Designing a minibinder against a bacterial PIN domain-containing protein

Target, a bacterial PIN domain-containing protein: MIYFLDTSYLVALTHSRDQFHQEAVSISKTLIQPIRLVTTSAVLMEFANMLSSPHLRGKAFNYIQLLKNDIHTEIVCVSEEQFESGLIMFGKYHDKEWGLVDCLSFLVMKEKGITLALTSDDHFEQAGFTTLLQL

Starting minibinder: MTRREELKEAFEKLLEEIPPDAMFLQVLGDVIEIAEKLGFDSDEILDEVKEKGSSARDFLKAAIEYAENDQ

Modelled complex:
């Protein structure tokens, strides 16, 4: 099974006091073997920026290093073409609150045929994907 | 039993429970919860083990070594 790894799932899994922490831990144990995770450099940048304070930045560094070293995880480096396509999508949907990082994620998922997202963000469901971390 | 001994025992139990092909993300949440419940800094553990391997089993073996050697 191939799963897209979103910022909100990373936050939920790595912060024990997060509203969705227990559910994120439980879901991580239910993933169907063989597991492949796909994420983007944009997702990792968003995650790192959220943890930019002096006492949190070591956490972000360590979690990103773990993902980079994991043989089951693909980190898609966002290309110039992908960035431009994501920006077009971002500008097109005036009735959505989709961030640019979301738009880039949706494009990568479509390009790779990924339908399952590890996220608590309802934007992925709005975009037609199946989300695993929902209330 | 000391906090360190409890930490090691909890990680060893987790290692016994996971499938051989489990990935580190499947155990990361548990490692964080176990460490914090016992009063350890999960970031220090992750810093020590972040480059020790690519599987859940490698990750946990390194965490067990941390629990054994943290003085």
């Amino acid at each position: 099974m191939i799963y897209f790894l979103d910022t909100s799932y990373l936050v939920a899994l790595t912060h024990s006091r997060d509203q969705f922490h227990q559910e994120a831990v439980s879901i991580s144990k239910t993933l169907i073997q063989p597991i492949r995770l796909v994420t983007t450099s944009a997702v990792l940048m968003e995650f790192a920026n959220m943890l930019s304070s002096p006492h949190l930045r070591g956490k972000a560094f360590n979690y990103i290093q773990l993902l980079k070293n994991d043989i089951h995880t693909e980190i898609v480096c966002v290309s110039e073409e992908q960035f431009e396509s994501g920006l077009i999508m971002f500008g097109k949907y005036h009735d959505k609150e989709w961030g640019l990082v979301d738009c880039l994620s949706f494009l990568v998922m479509k390009e790779k045929g990924i339908t399952l997202a590890l996220t608590s963000d309802d934007h992925f469901e709005q975009a037609g994907f199946t989300t695993l971390l929902q209330l | 039993m000391t906090r360190r001994e409890e930490l090691k025992e909890a990680f060893e139990k987790l290692l016994e429970e996971i499938p051989p092909d489990a990935m580190f993300l499947q155990v990361l949440g548990d490692v964080i919860e176990i460490a914090e419940k016992l009063g350890f800094d999960s970031d220090e553990i992750l810093d020590e083990v972040k480059e020790k391997g690519s599987s859940a089993r490698d990750f946990l073996k390194a965490a067990i070594e941390y629990a054994e050697n943290d003085q």

All structures and outcomes here are computed predictions, and none has been tested experimentally.

The first mutant changed Q to Y at position 26, in the binder's second helix, where glutamine hydrogen-bonded to the target's Q33 and S28 backbone and lay against I35. The variant was predicted to bind about as tightly as the start, which remained the working design. Tyrosine leaned on target K29 instead, perhaps offsetting the lost bonds.

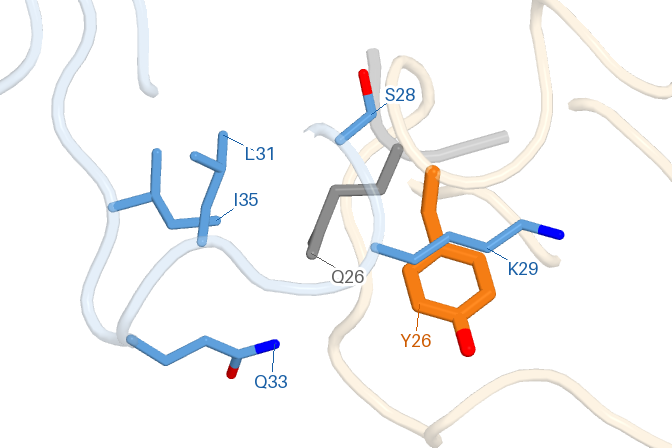
Q to Y at position 26 near target S28, K29, Q33 and I35, with the old side chain gray, the new one orange and target residues blue. These views use one predicted model apiece and draw its polar contacts as dashes; the discussion ignores those that don't recur across predictions.

Next came K to Y at position 50, a loop lysine that touched the target's F61, N62 and L66 and made a backbone hydrogen bond to N69. This was a large predicted improvement, and it became the working design. Yet Y50 had no persistent target contact. The binder shifted, bringing its D21 to target I71 and H72 and its F24 onto target Y63, so the benefit probably came from the new pose.

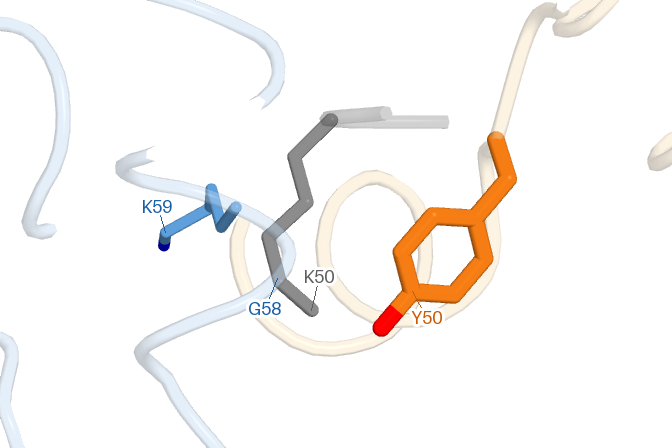
K to Y at position 50, with the old binder overlaid on the new pose near target G58 and K59.

Binder E33, in the second helix, formed a salt bridge with target K29. With E to D at position 33, the modelled complex seemed about as tightly bound, and the replacement was left behind. Aspartate kept the bridge and touched target V25, suggesting that either acid could reach the lysine.

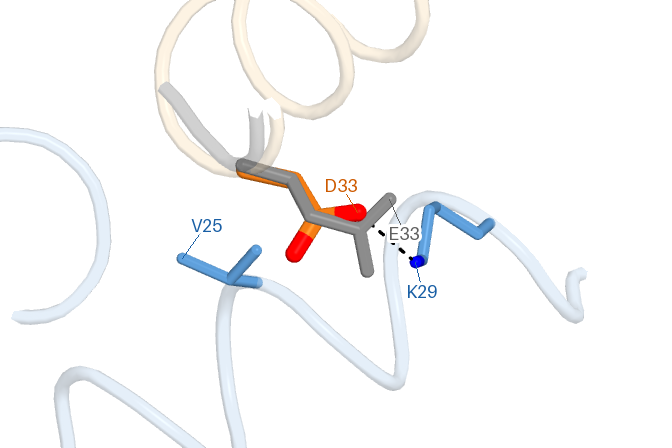
E to D at position 33 beside target V25 and K29.

A double mutant combined E to K at position 36 with D to L at position 41. The helical glutamate had hydrogen-bonded to target H21 and Q22, the loop aspartate to target S16. It was expected to bind far less avidly than the working design. K36 only grazed target S16, L41 found no lasting partner, and the pose shifted, undoing the recently gained contacts of binder D21 and F24. Either acid, or both, may have steadied the binder's orientation.

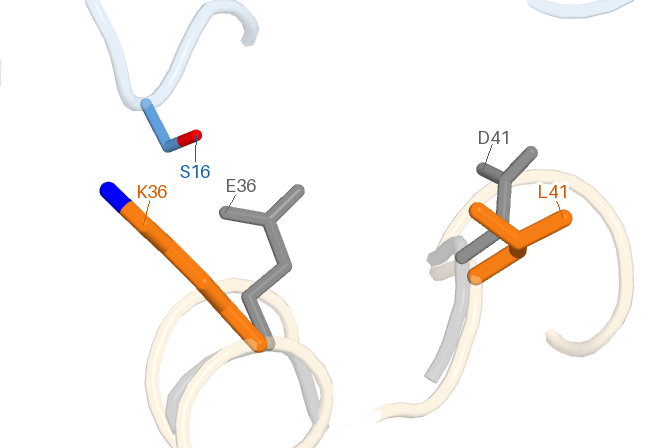
E to K at position 36 and D to L at position 41 near target S16, with the old binder overlaid on the new pose.

F to W at position 24 enlarged a second-helix ring that sat against target Y63, L66 and L67. The variant was predicted to bind far less tightly. Tryptophan kept both leucines and the backbone bond to target D70, but both it and binder L28 lacked contact with target Y63. The larger ring probably fitted this hydrophobic patch poorly.

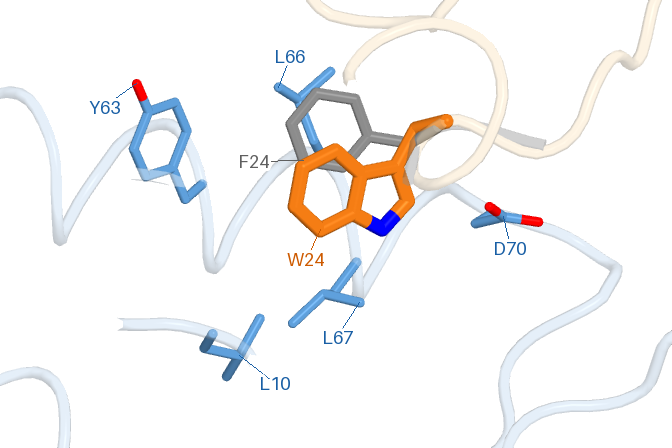
F to W at position 24 among target Y63, L66, L67 and D70.

D to L at position 21 altered a loop residue that touched target I71 and bonded through its backbone to target H72. The prediction was a large impairment. Leucine retained both contacts, so they do not explain the result. Binder L25 changed partners, hinting that aspartate had helped shape the neighbouring loop and helix.

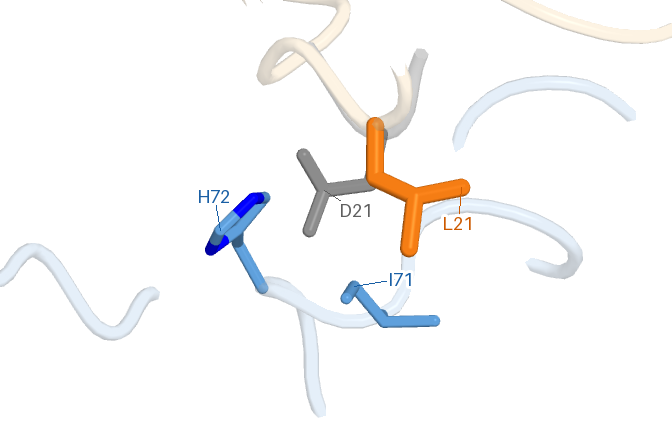
D to L at position 21 beside target I71 and H72.

Q to E at position 26 came with E to H at position 36. The glutamine had contacted target S28 and I35, and the glutamate had bonded to target H21 and Q22. With both replacements, the modelled complex seemed much more loosely bound. E26 bonded to target Q33, while H36 merely brushed target H21. Losing the bonds at position 36 was again a plausible cause, though the new charge at 26 could also have mattered.

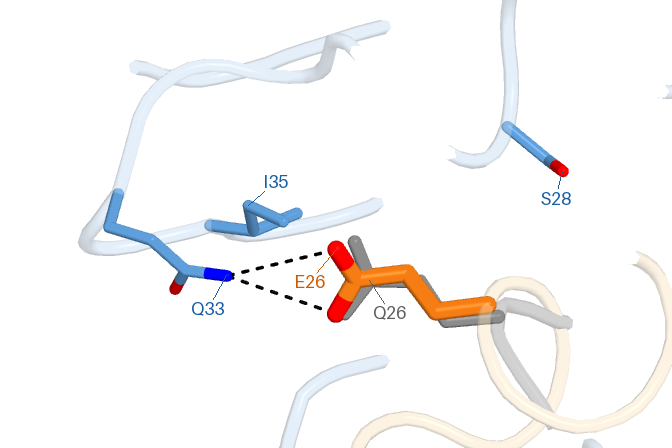
Q to E at position 26 near target S28, Q33 and I35.

Another mutant paired Q to R at position 26, replacing the same glutamine, with Y to V at position 50, where tyrosine had no stable partner. It was expected to bind more avidly and became the working design. Arginine bonded to the target's K29 backbone and lay along K29, L31 and I32, while valine stayed unengaged. Binder D21 gained hydrogen bonds to target Q33 and H72. Arginine's long aliphatic stem and polar tip may suit this edge of the site, but neither replacement was tested alone.

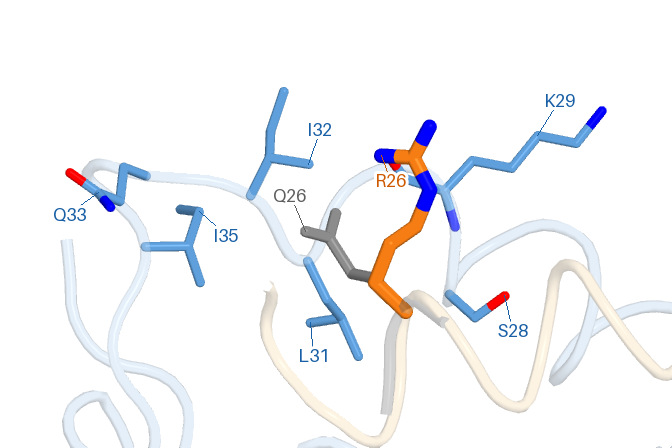
Q to R at position 26 near target K29, L31 and I32.

F to I at position 24 removed the ring resting on target Y63, L66 and L67. The variant was predicted to bind far less tightly than the working design. Isoleucine touched target L66 and D70 but missed Y63 and L67. With both a larger and a smaller side chain faring badly, phenylalanine's shape appeared to matter beyond its hydrophobicity.

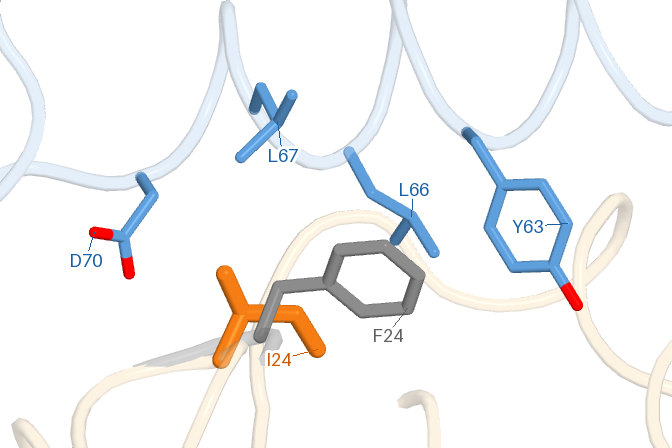
F to I at position 24 among target Y63, L66, L67 and D70.

S to E at position 54 changed a loop serine that touched target N69 and bonded to it through the backbone. The prediction was essentially a wash, and serine stayed. Glutamate kept that bond, which presumably depended little on the side chain.

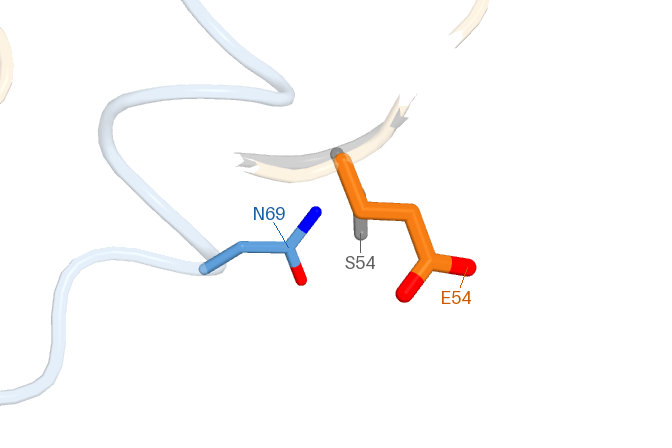
S to E at position 54 beside target N69.

M to P at position 23 was combined with D to N at position 43. The loop methionine had nestled among target L31, I32, L37 and H72, and the third-helix aspartate had bonded to target S16. With this pair, the modelled complex seemed more loosely bound. N43 kept its hydrogen bonds, but proline touched target Q33, I35 and H72, apparently too short to reach methionine's hydrophobic partners.

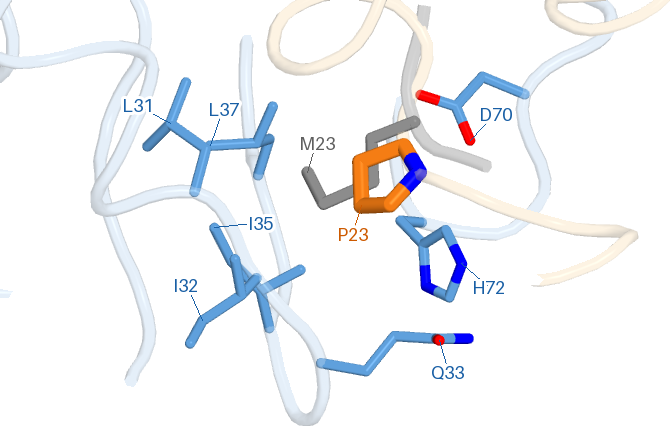
M to P at position 23 near target L31, I32, I35, L37 and H72.

D to N at position 43 was then made alone, at the same contact with target S16. This mutant was expected to bind much as the working design did, and was not kept. The hydrogen bonds survived without the charge, which pointed to proline as the cause of the preceding loss.

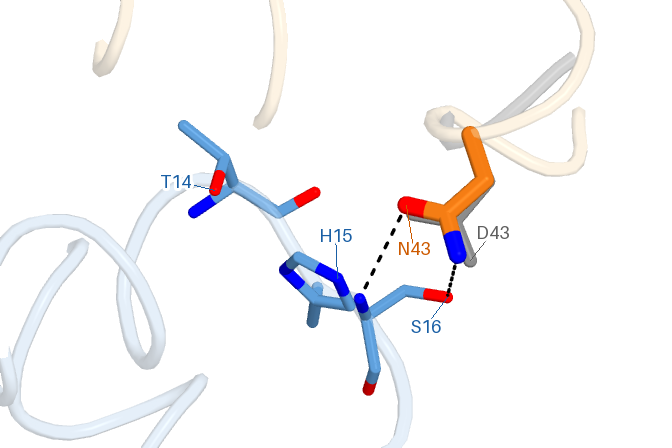
D to N at position 43 near target T14, H15 and S16.

D to E at position 30 lengthened a second-helix acid that by now had no regular target contact. The variant was predicted to bind about as tightly, so aspartate remained. Glutamate reached target K29, but binder R26 lost its bond to that residue's backbone, possibly an even trade.

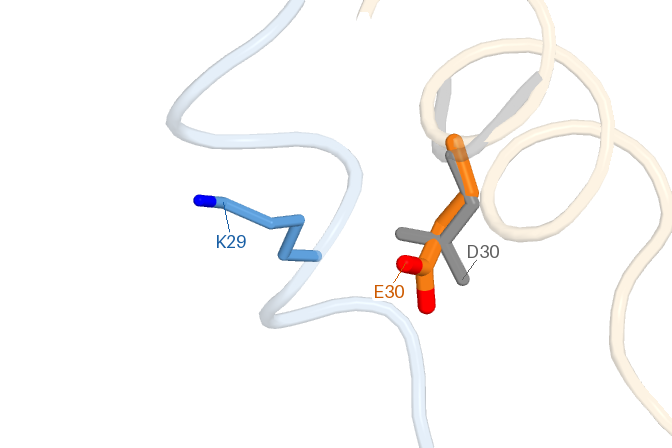
D to E at position 30 beside target K29.

M to R at position 23 and E to K at position 51 changed two loop residues, the first lying among target L31, I32, L37 and H72, the second against target L66. A large impairment was predicted. Arginine bonded to the target's I35 backbone but left L31, I32 and L37, and lysine only skimmed target N62. A charge in place of methionine probably suited that hydrophobic cluster poorly, although the two replacements were not separated.

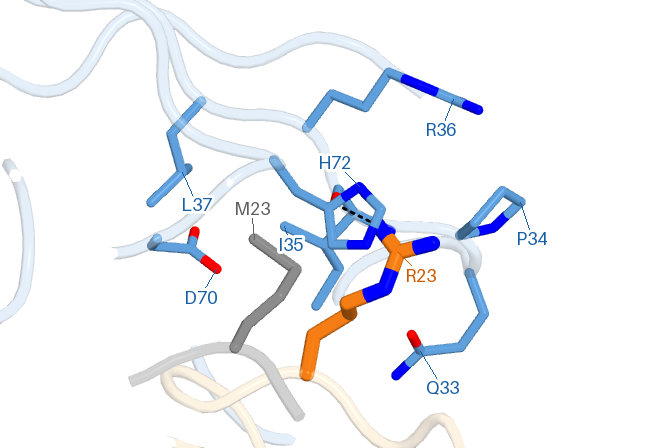
M to R at position 23 near target I35, L37 and H72.

R to H at position 26 accompanied D to Q at position 43. The arginine had run along target K29, L31 and I32, and the aspartate had bonded to target S16. With these, the modelled complex seemed far more loosely bound. Histidine made only glancing contact with target S28 and Q33, whereas glutamine bonded to the target's T14 and S16 backbone. Losing arginine's reach was the likelier cause, though unproven.

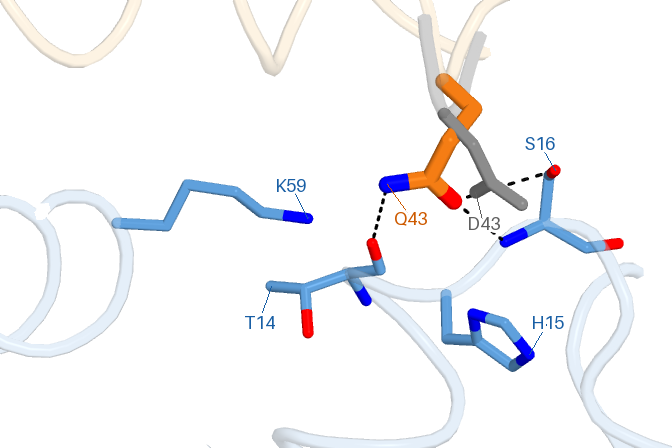
D to Q at position 43 near target T14, H15, S16 and K59.

M to P at position 23 returned with G to A at position 53, replacing the methionine in the hydrophobic cluster and a loop glycine without a steady partner. The mutant was expected to bind less avidly. Proline touched only target I35 and H72, and alanine scarcely reached target L66. As in the earlier proline mutant, binder D21 lost a hydrogen bond to target H72, again implicating position 23.

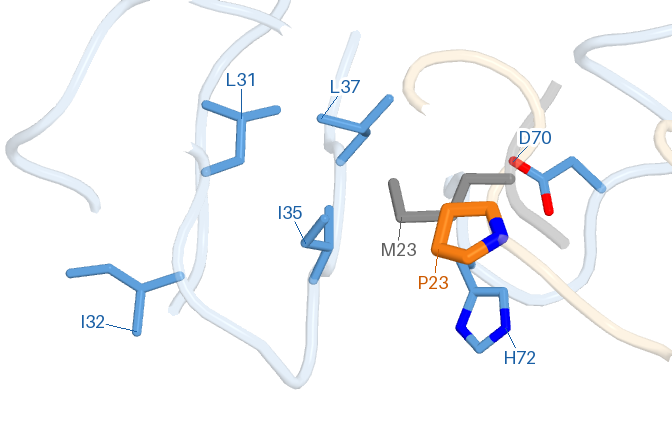
M to P at position 23 among target L31, I32, I35, L37 and H72.

The best design therefore differed from the start by Q to R at position 26 and K to V at position 50. It was predicted to bind far better, with a confidently modelled interface.

Final minibinder: MTRREELKEAFEKLLEEIPPDAMFLRVLGDVIEIAEKLGFDSDEILDEVVEKGSSARDFLKAAIEYAENDQ

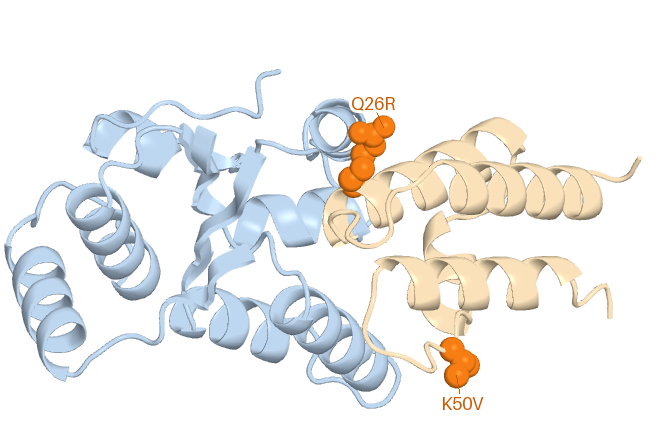
The final complex, with the target pale blue, the binder pale orange and side chains that differ from the start as orange spheres.

The predictions favored a hydrophobic centre on the binder: flexible M23 against target L31, I32 and L37, phenylalanine at 24 against target Y63, L66 and L67, and L25, never replaced, among target Y9 and several leucines. Around it they favored aspartate at 21 by target H72, arginine at 26 along target K29 to I32, an acid at 33 for target K29, and glutamate at 36 for target H21. Position 43 accepted aspartate or asparagine for target S16, and positions 30 and 54 tolerated glutamate. The predictions argued against lysine at 50, leucine at 21 and resizing F24. Less directly, through double mutants, they also argued against proline or arginine at 23, glutamate or histidine at 26, and giving up the acid at 36.